# Shaping a minibinder against a Streptomyces MarR family regulator

Target sequence: MPPCGNALNDRLRERHGIVTSQLEFLRFLRDHPGSRVADPAAEFASGIGVTSKGTERLEKRAWVIRRTNPSDRRSSLLDLTDDGLQLVEAAEATFTETLAELTAGALGGP

Starting binder, a 70-residue minibinder: MLERVVRRILEAPGFAGPAKRMAREALRIARESREKARRYLKIRLDTYSDSEYMGEEARRLLRELEEALR

The target was a MarR family winged helix-turn-helix transcriptional regulator from Streptomyces. Its site combined a hydrophobic patch (Phe95, Leu99, Leu102), a helical stretch running through Ser21, Glu24 and Phe25, and a segment around Glu43 and Phe44. The starting binder met these surfaces with its second and third helices and the neighbouring loops.

All structures and binding effects described here came from computation, not experiment. Each round made one or more swaps in the reference, the best design up to that point.

## 1. Tyr53Arg

Binder Tyr53, in the loop after helix 3, lay against target Ser21, Phe25 and Phe44. With arginine there, predicted affinity was about the same, and the starting design remained the reference. Arg53 kept only the Ser21 contact, while binder Arg39 reached target Thr103 and Ala104, perhaps offsetting the lost aromatic packing.

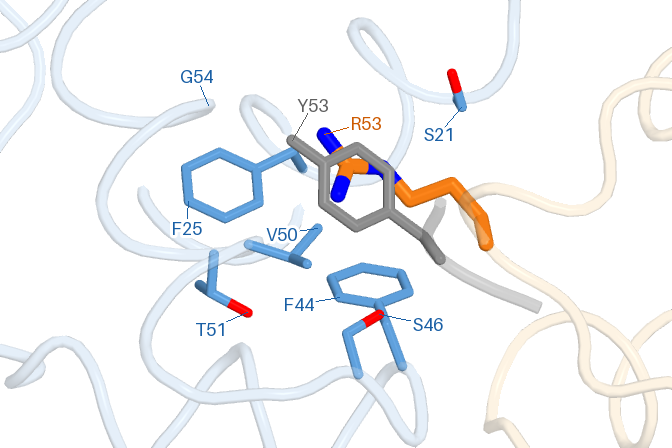
Tyr53Arg near target Ser21, Phe25 and Phe44, with the old side chain gray, the new one orange and target residues blue. The close-ups each come from a single predicted structure, whose polar contacts are dashed; the description keeps to bonds found in a majority of the models.

## 2. Tyr53Pro

The same tyrosine, with its contacts to Ser21 and the two target phenylalanines, became proline. This variant was predicted to bind worse and was set aside. It had no reliable docked position. Proline lacks the reach of tyrosine or arginine and restricts the backbone, which may have distorted the loop.

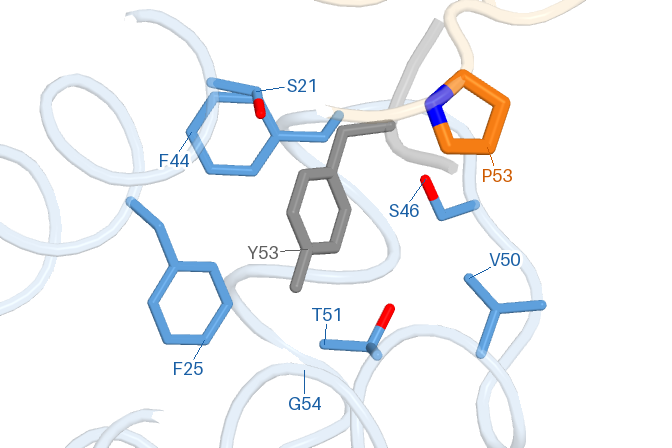
Tyr53Pro laid onto the earlier pose, near target Ser21, Phe25 and Phe44.

## 3. Ser49Met

Ser49, on binder helix 3, had no persistent contact with the target. Methionine left predicted affinity essentially unchanged and was not kept. It found no steady partner either, although binder Tyr48 gained a hydrogen bond to target Glu24.

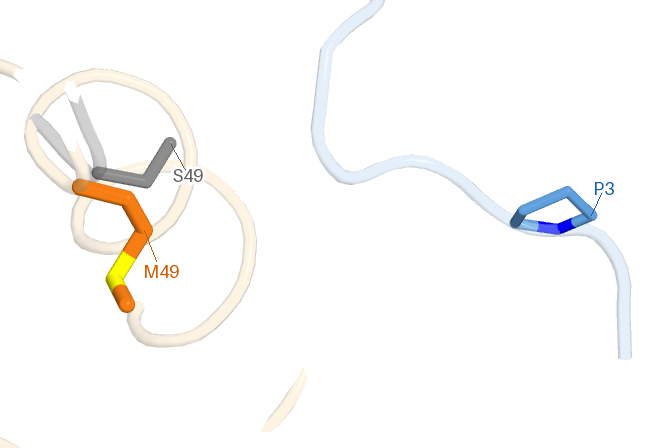
Ser49Met with target Pro3.

## 4. Arg34Leu + Tyr53Phe

Binder Arg34, on helix 3, made no lasting target contact, while Tyr53 rested on target Ser21, Phe25 and Phe44. The pair of swaps was predicted to bind better and became the reference.

Leu34 stayed out of the interface. Phe53 packed against target Ser21, Gln22, Phe25, Thr51 and Gly54, and its backbone hydrogen-bonded to Ser46. Without a hydroxyl to bury, the ring may have settled more easily between the target's helices, though neither swap was tested alone.

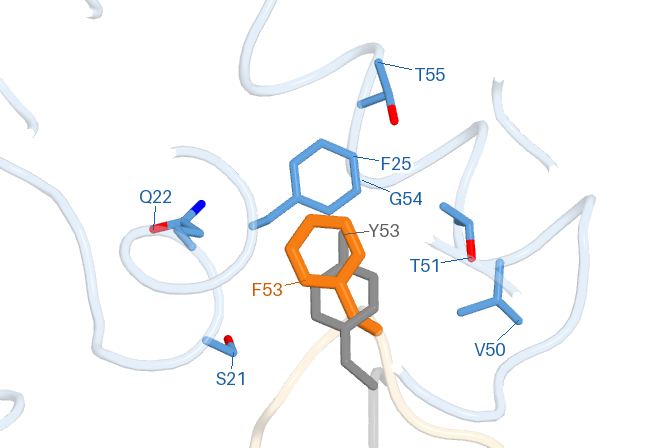
Tyr53Phe among target Ser21, Gln22, Phe25, Thr51 and Gly54.

## 5. Tyr40Glu + Tyr48Thr + Glu52Leu

On binder helix 3, Tyr40 touched target Leu99 and Tyr48 hydrogen-bonded to Glu24. In the following loop, Glu52 lay against target Gly54 and formed a salt bridge with Arg57. Predicted affinity fell sharply, and the swaps were dropped. No dependable pose emerged. Placing a charge by a hydrophobic patch, removing a ring and abolishing a salt bridge could each have contributed.

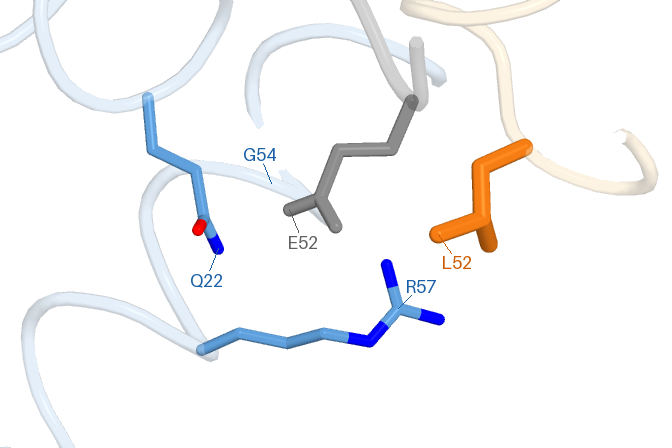
Glu52Leu laid onto the earlier pose, near target Gln22, Gly54 and Arg57.

## 6. Arg44Phe

Binder Arg44, on helix 3, formed a salt bridge with target Glu24 and lay across Phe95 and Leu99. The phenylalanine variant was predicted to bind better and took over as the reference.

The new ring had no steady target contact. Instead the binder shifted, bringing its Pro13 onto target Ala45, Met22 onto Leu99 and Ile29 onto Leu107. Removing a charged group from beside the hydrophobic patch may have allowed this reseating.

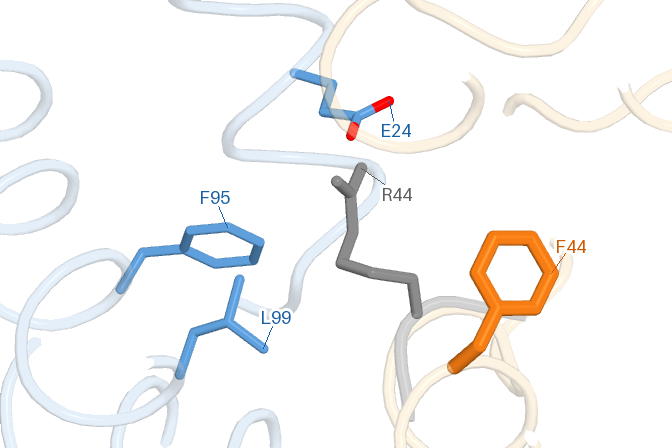
Arg44Phe near target Glu24, Phe95 and Leu99.

## 7. Ile43Phe

Ile43, on binder helix 3, sat against target Leu102. Phenylalanine gave a much lower predicted affinity, so isoleucine stayed. The ring reached target Leu8 as well as Leu102, but binder Thr47 lost its hold on Thr20 and Phe95, and Asp50 left Val19. The extra bulk probably pushed the end of the helix away.

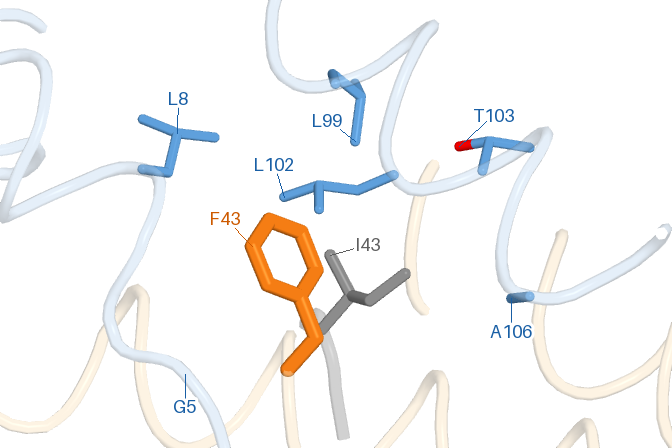
Ile43Phe near target Leu8, Leu99 and Leu102.

## 8. Ala16Gly + Pro18Met + Ile29Leu

Binder Ala16, just before helix 2, grazed target Glu24 and Phe44. Within that helix, Pro18 brushed Glu24 and Arg27, and Ile29 packed against Leu107. Predicted affinity was higher, and all three swaps entered the reference.

Met18 spread over target Leu23, Glu24, Arg27 and Phe95, whereas Gly16 and Leu29 made only light contact. The backbone of binder residues 17 to 19 now hydrogen-bonded to Glu24, and Gly14 paired with the backbone of target Glu43. A helix's first turn has free amide NH groups that suit a carboxylate, and proline lacks this donor. Replacing it plausibly let Glu24 cap the helix, although the three swaps were not separated.

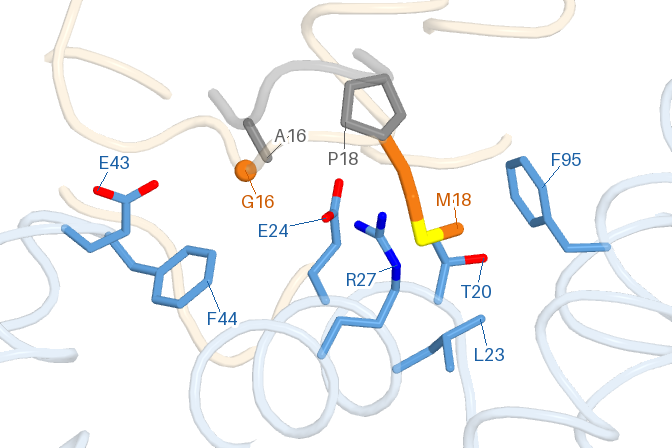
Pro18Met + Ala16Gly near target Leu23, Glu24, Arg27, Phe44 and Phe95.

## 9. Arg60Glu

Arg60, on binder helix 4, had no regular partner on the target. Reversing its charge made little difference to predicted binding, and the reference stood. Glu60 likewise lay away from the interface.

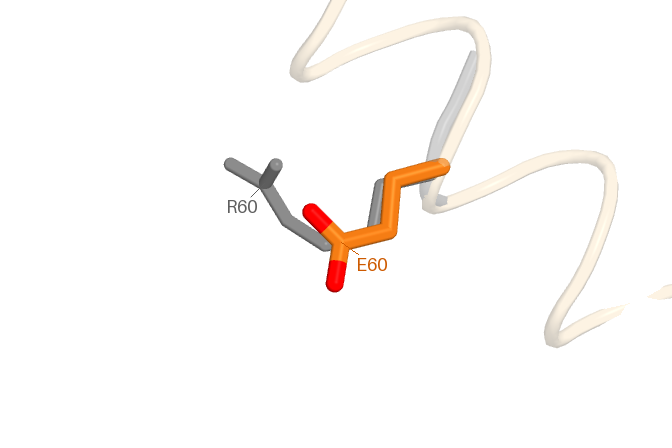
Arg60Glu, with no target residue close enough to be drawn.

## 10. Lys36Leu

Binder Lys36, on helix 3, leaned on target Leu107. The leucine variant was predicted to bind about equally well and was not adopted. It kept the same contact, suggesting that lysine's hydrocarbon stem already supplied the useful packing.

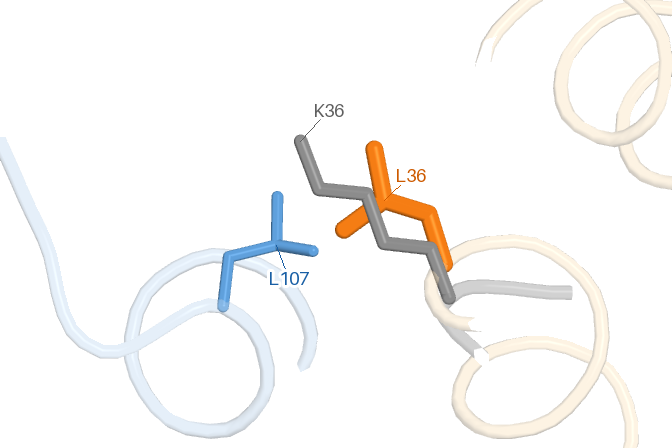
Lys36Leu beside target Leu107.

## 11. Gly14Met

Gly14, in the binder loop before helix 2, formed a backbone-to-backbone hydrogen bond with target Glu43. With methionine, the design was predicted to bind far worse, and glycine was retained.

Met14 packed on target Phe44 and Ala45, but the Glu43 bond disappeared. Binder Phe53 and Gly55 also lost their contacts with target Phe44. The side chain apparently intruded where both binder loops needed to approach closely.

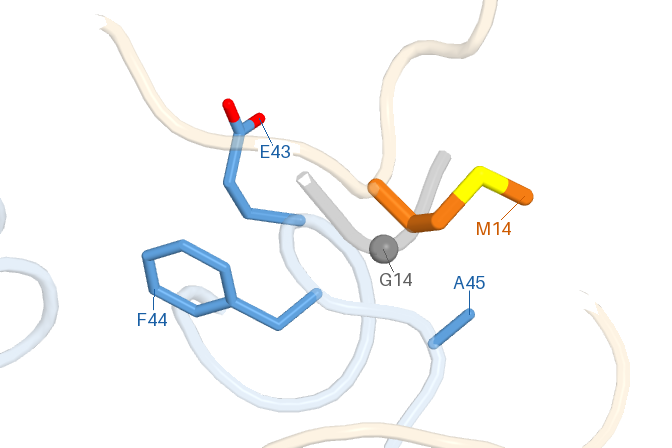
Gly14Met beside target Glu43, Phe44 and Ala45.

## 12. Asp46Arg

Binder Asp46, on helix 3, hydrogen-bonded through its backbone to target Asn6. Predicted affinity hardly moved with arginine, and the swap was not carried forward. Arg46 exchanged that bond for packing on target Gly5, so this position seemed indifferent to the sign of its charge.

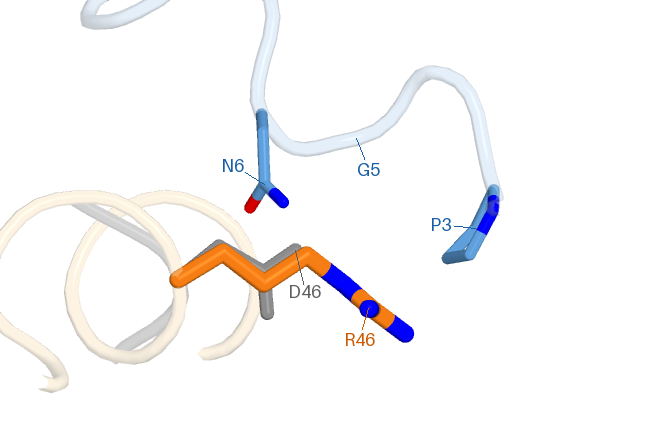
Asp46Arg near target Pro3, Gly5 and Asn6.

## 13. Arg39Leu

Arg39, on binder helix 3, packed against target Ala106 and hydrogen-bonded to its backbone. Leucine gave comparable predicted affinity, leaving the reference unchanged. It touched target Ala106 and Leu107, and this nonpolar contact may have compensated for the missing bond.

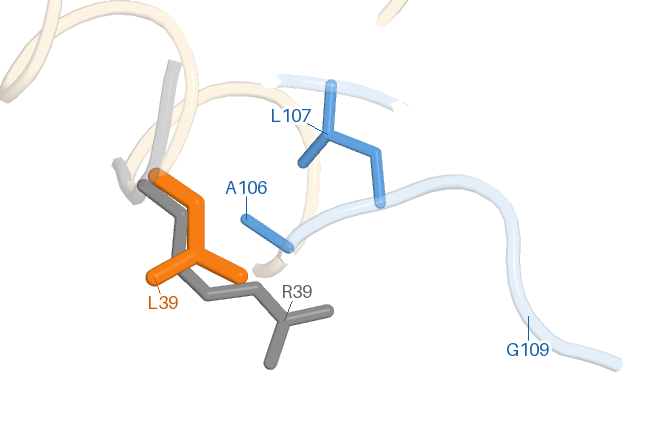
Arg39Leu near target Ala106, Leu107 and Gly109.

## 14. Gly16Tyr + Arg39Met + Phe53His

Binder Gly16 skimmed target Glu24, Glu43 and Phe44, Arg39 held Ala106, and Phe53 nestled among Ser21, Gln22, Phe25, Phe44, Thr51 and Gly54. The combination was predicted to bind much worse and was discarded.

Tyr16 made extensive new contacts, including packing on target Arg27, Phe28 and His32 and a hydrogen bond to Asp31, but binder Gly17 lost its bond to Glu24. Met39 touched Ala106 and Leu107, and His53 retained only Ser21, Phe25 and Gly54. A disturbed helix cap and a more polar ring at position 53 were both plausible causes.

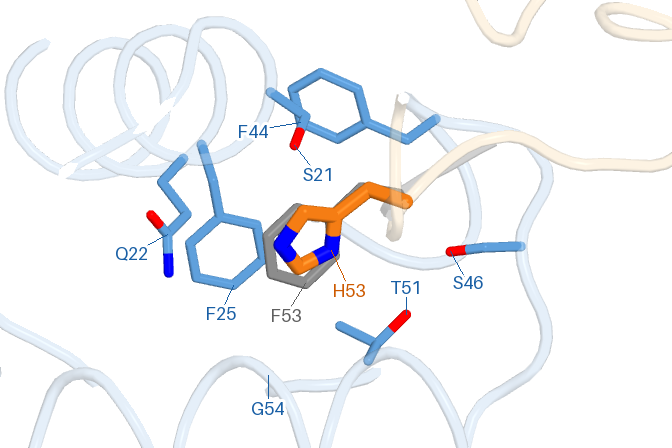
Phe53His near target Ser21, Gln22, Phe25, Phe44, Thr51 and Gly54.

## 15. Arg39Asn

Binder Arg39, still bonded to the backbone of target Ala106, became asparagine. Predicted affinity stayed level, and arginine remained. Asn39 only brushed Ala106 and Leu107. Taken with the leucine result, this suggested that the position contributed little through either packing or hydrogen bonding.

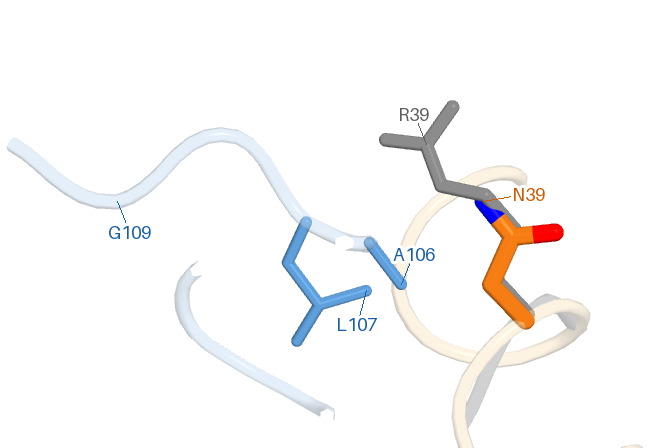
Arg39Asn near target Ala106, Leu107 and Gly109.

## 16. Gly16Lys + Ala19Asn + Gly55Met

Binder Gly16 lay lightly against target Glu24, Glu43 and Phe44, and the backbone of Ala19 bonded to Glu24. Gly55, in the loop after helix 3, paired with the backbone of target Phe44 and Ala45. Predicted affinity was far lower, and none of the swaps was kept. The variant could not be placed with confidence. Large side chains in place of the glycines may have obstructed the close backbone approach, but individual effects were unresolved.

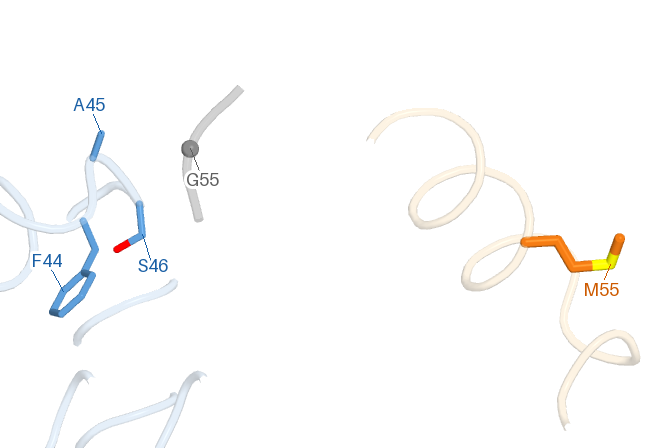
Gly55Met laid onto the earlier pose, near target Phe44, Ala45 and Ser46.

## 17. Ser49Lys

Binder Ser49, on helix 3, still had no stable target contact. The lysine variant was predicted to bind better and became the reference. Lys49 made no steady contact either. Elsewhere, the backbone of binder Phe53 gained a hydrogen bond to target Ser21, while Asp46 lost its bond to Asn6. These contacts did not explain why lysine helped when methionine had not.

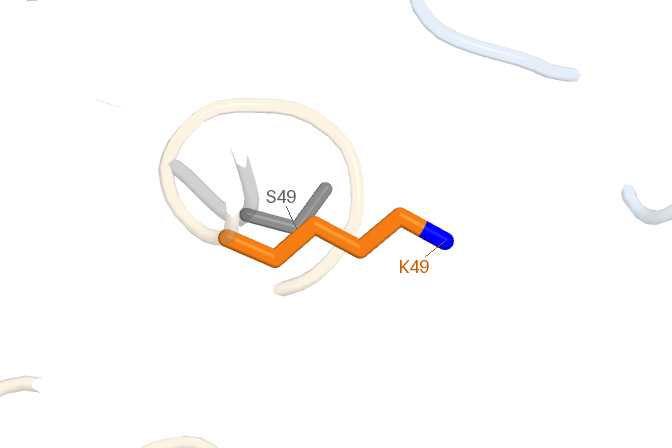
Ser49Lys, with no target residue near enough to be drawn.

## 18. Tyr48Trp

Tyr48, on binder helix 3, packed against target Thr20 and Glu24 and hydrogen-bonded to the latter. Tryptophan lowered predicted affinity, so tyrosine was kept. Trp48 added packing on target Phe95 but made no hydrogen bond to Glu24, and binder Phe53 lost its bond to Ser21. The tyrosine hydroxyl was probably worth more than the larger ring.

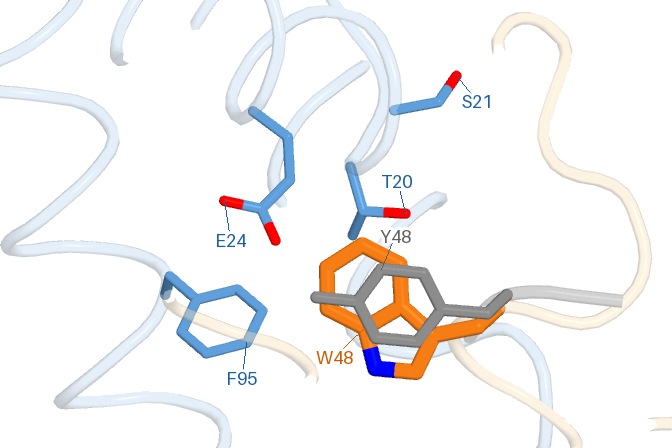
Tyr48Trp near target Thr20, Ser21, Glu24 and Phe95.

## The resulting design

The best design was the reference from round 17, carrying Ala16Gly + Pro18Met + Ile29Leu + Arg34Leu + Arg44Phe + Ser49Lys + Tyr53Phe. It was predicted to bind far better than the starting binder, with a confidently modelled interface.

Final sequence: MLERVVRRILEAPGFGGMAKRMAREALRLARESLEKARRYLKIFLDTYKDSEFMGEEARRLLRELEEALR

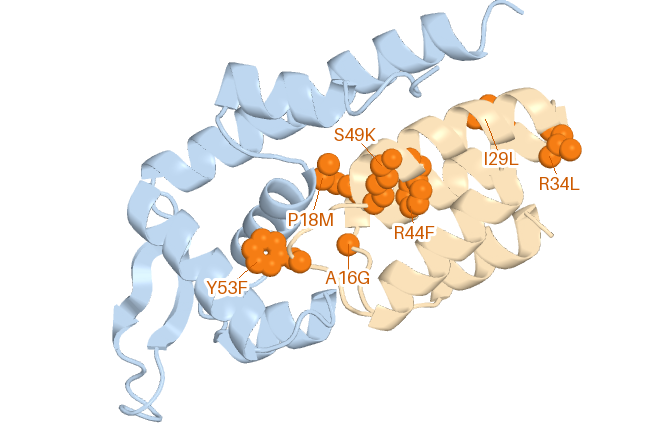
The whole final complex, with the target pale blue, the binder pale orange and side chains that differ from the start as orange spheres.

## What this target wants from a binder

The predictions favored a binder that offered target Glu24 the open backbone at the start of helix 2, residues 17 to 19, together with the hydroxyl of Tyr48. They also favored glycine at binder position 14, and the best design had it at 16 and 55 too, letting both loops lie close to target Glu43, Phe44 and Ala45.

The preferred packing came from flexible or aliphatic side chains along the target's hydrophobic face: binder Met18 and Met22 around Phe95 and Leu99, and Ile43 against Leu102. Phenylalanine was favored over arginine at binder position 44, apparently indirectly. In the loop after helix 3, the best design placed Phe53 against target Phe25 and Phe44, and Glu52 opposite Arg57. Binder positions 36, 39, 46 and 60 tolerated the single swaps tried, and the preference for lysine at 49 remained unexplained.

The changes to avoid, on these predictions, were a bulky side chain at binder position 14, larger residues at 43 and 48, and proline at 53, with large residues at 16 and 55 also suspect. Added packing did not raise predicted affinity where it cost the hydrogen bonds that seated the binder.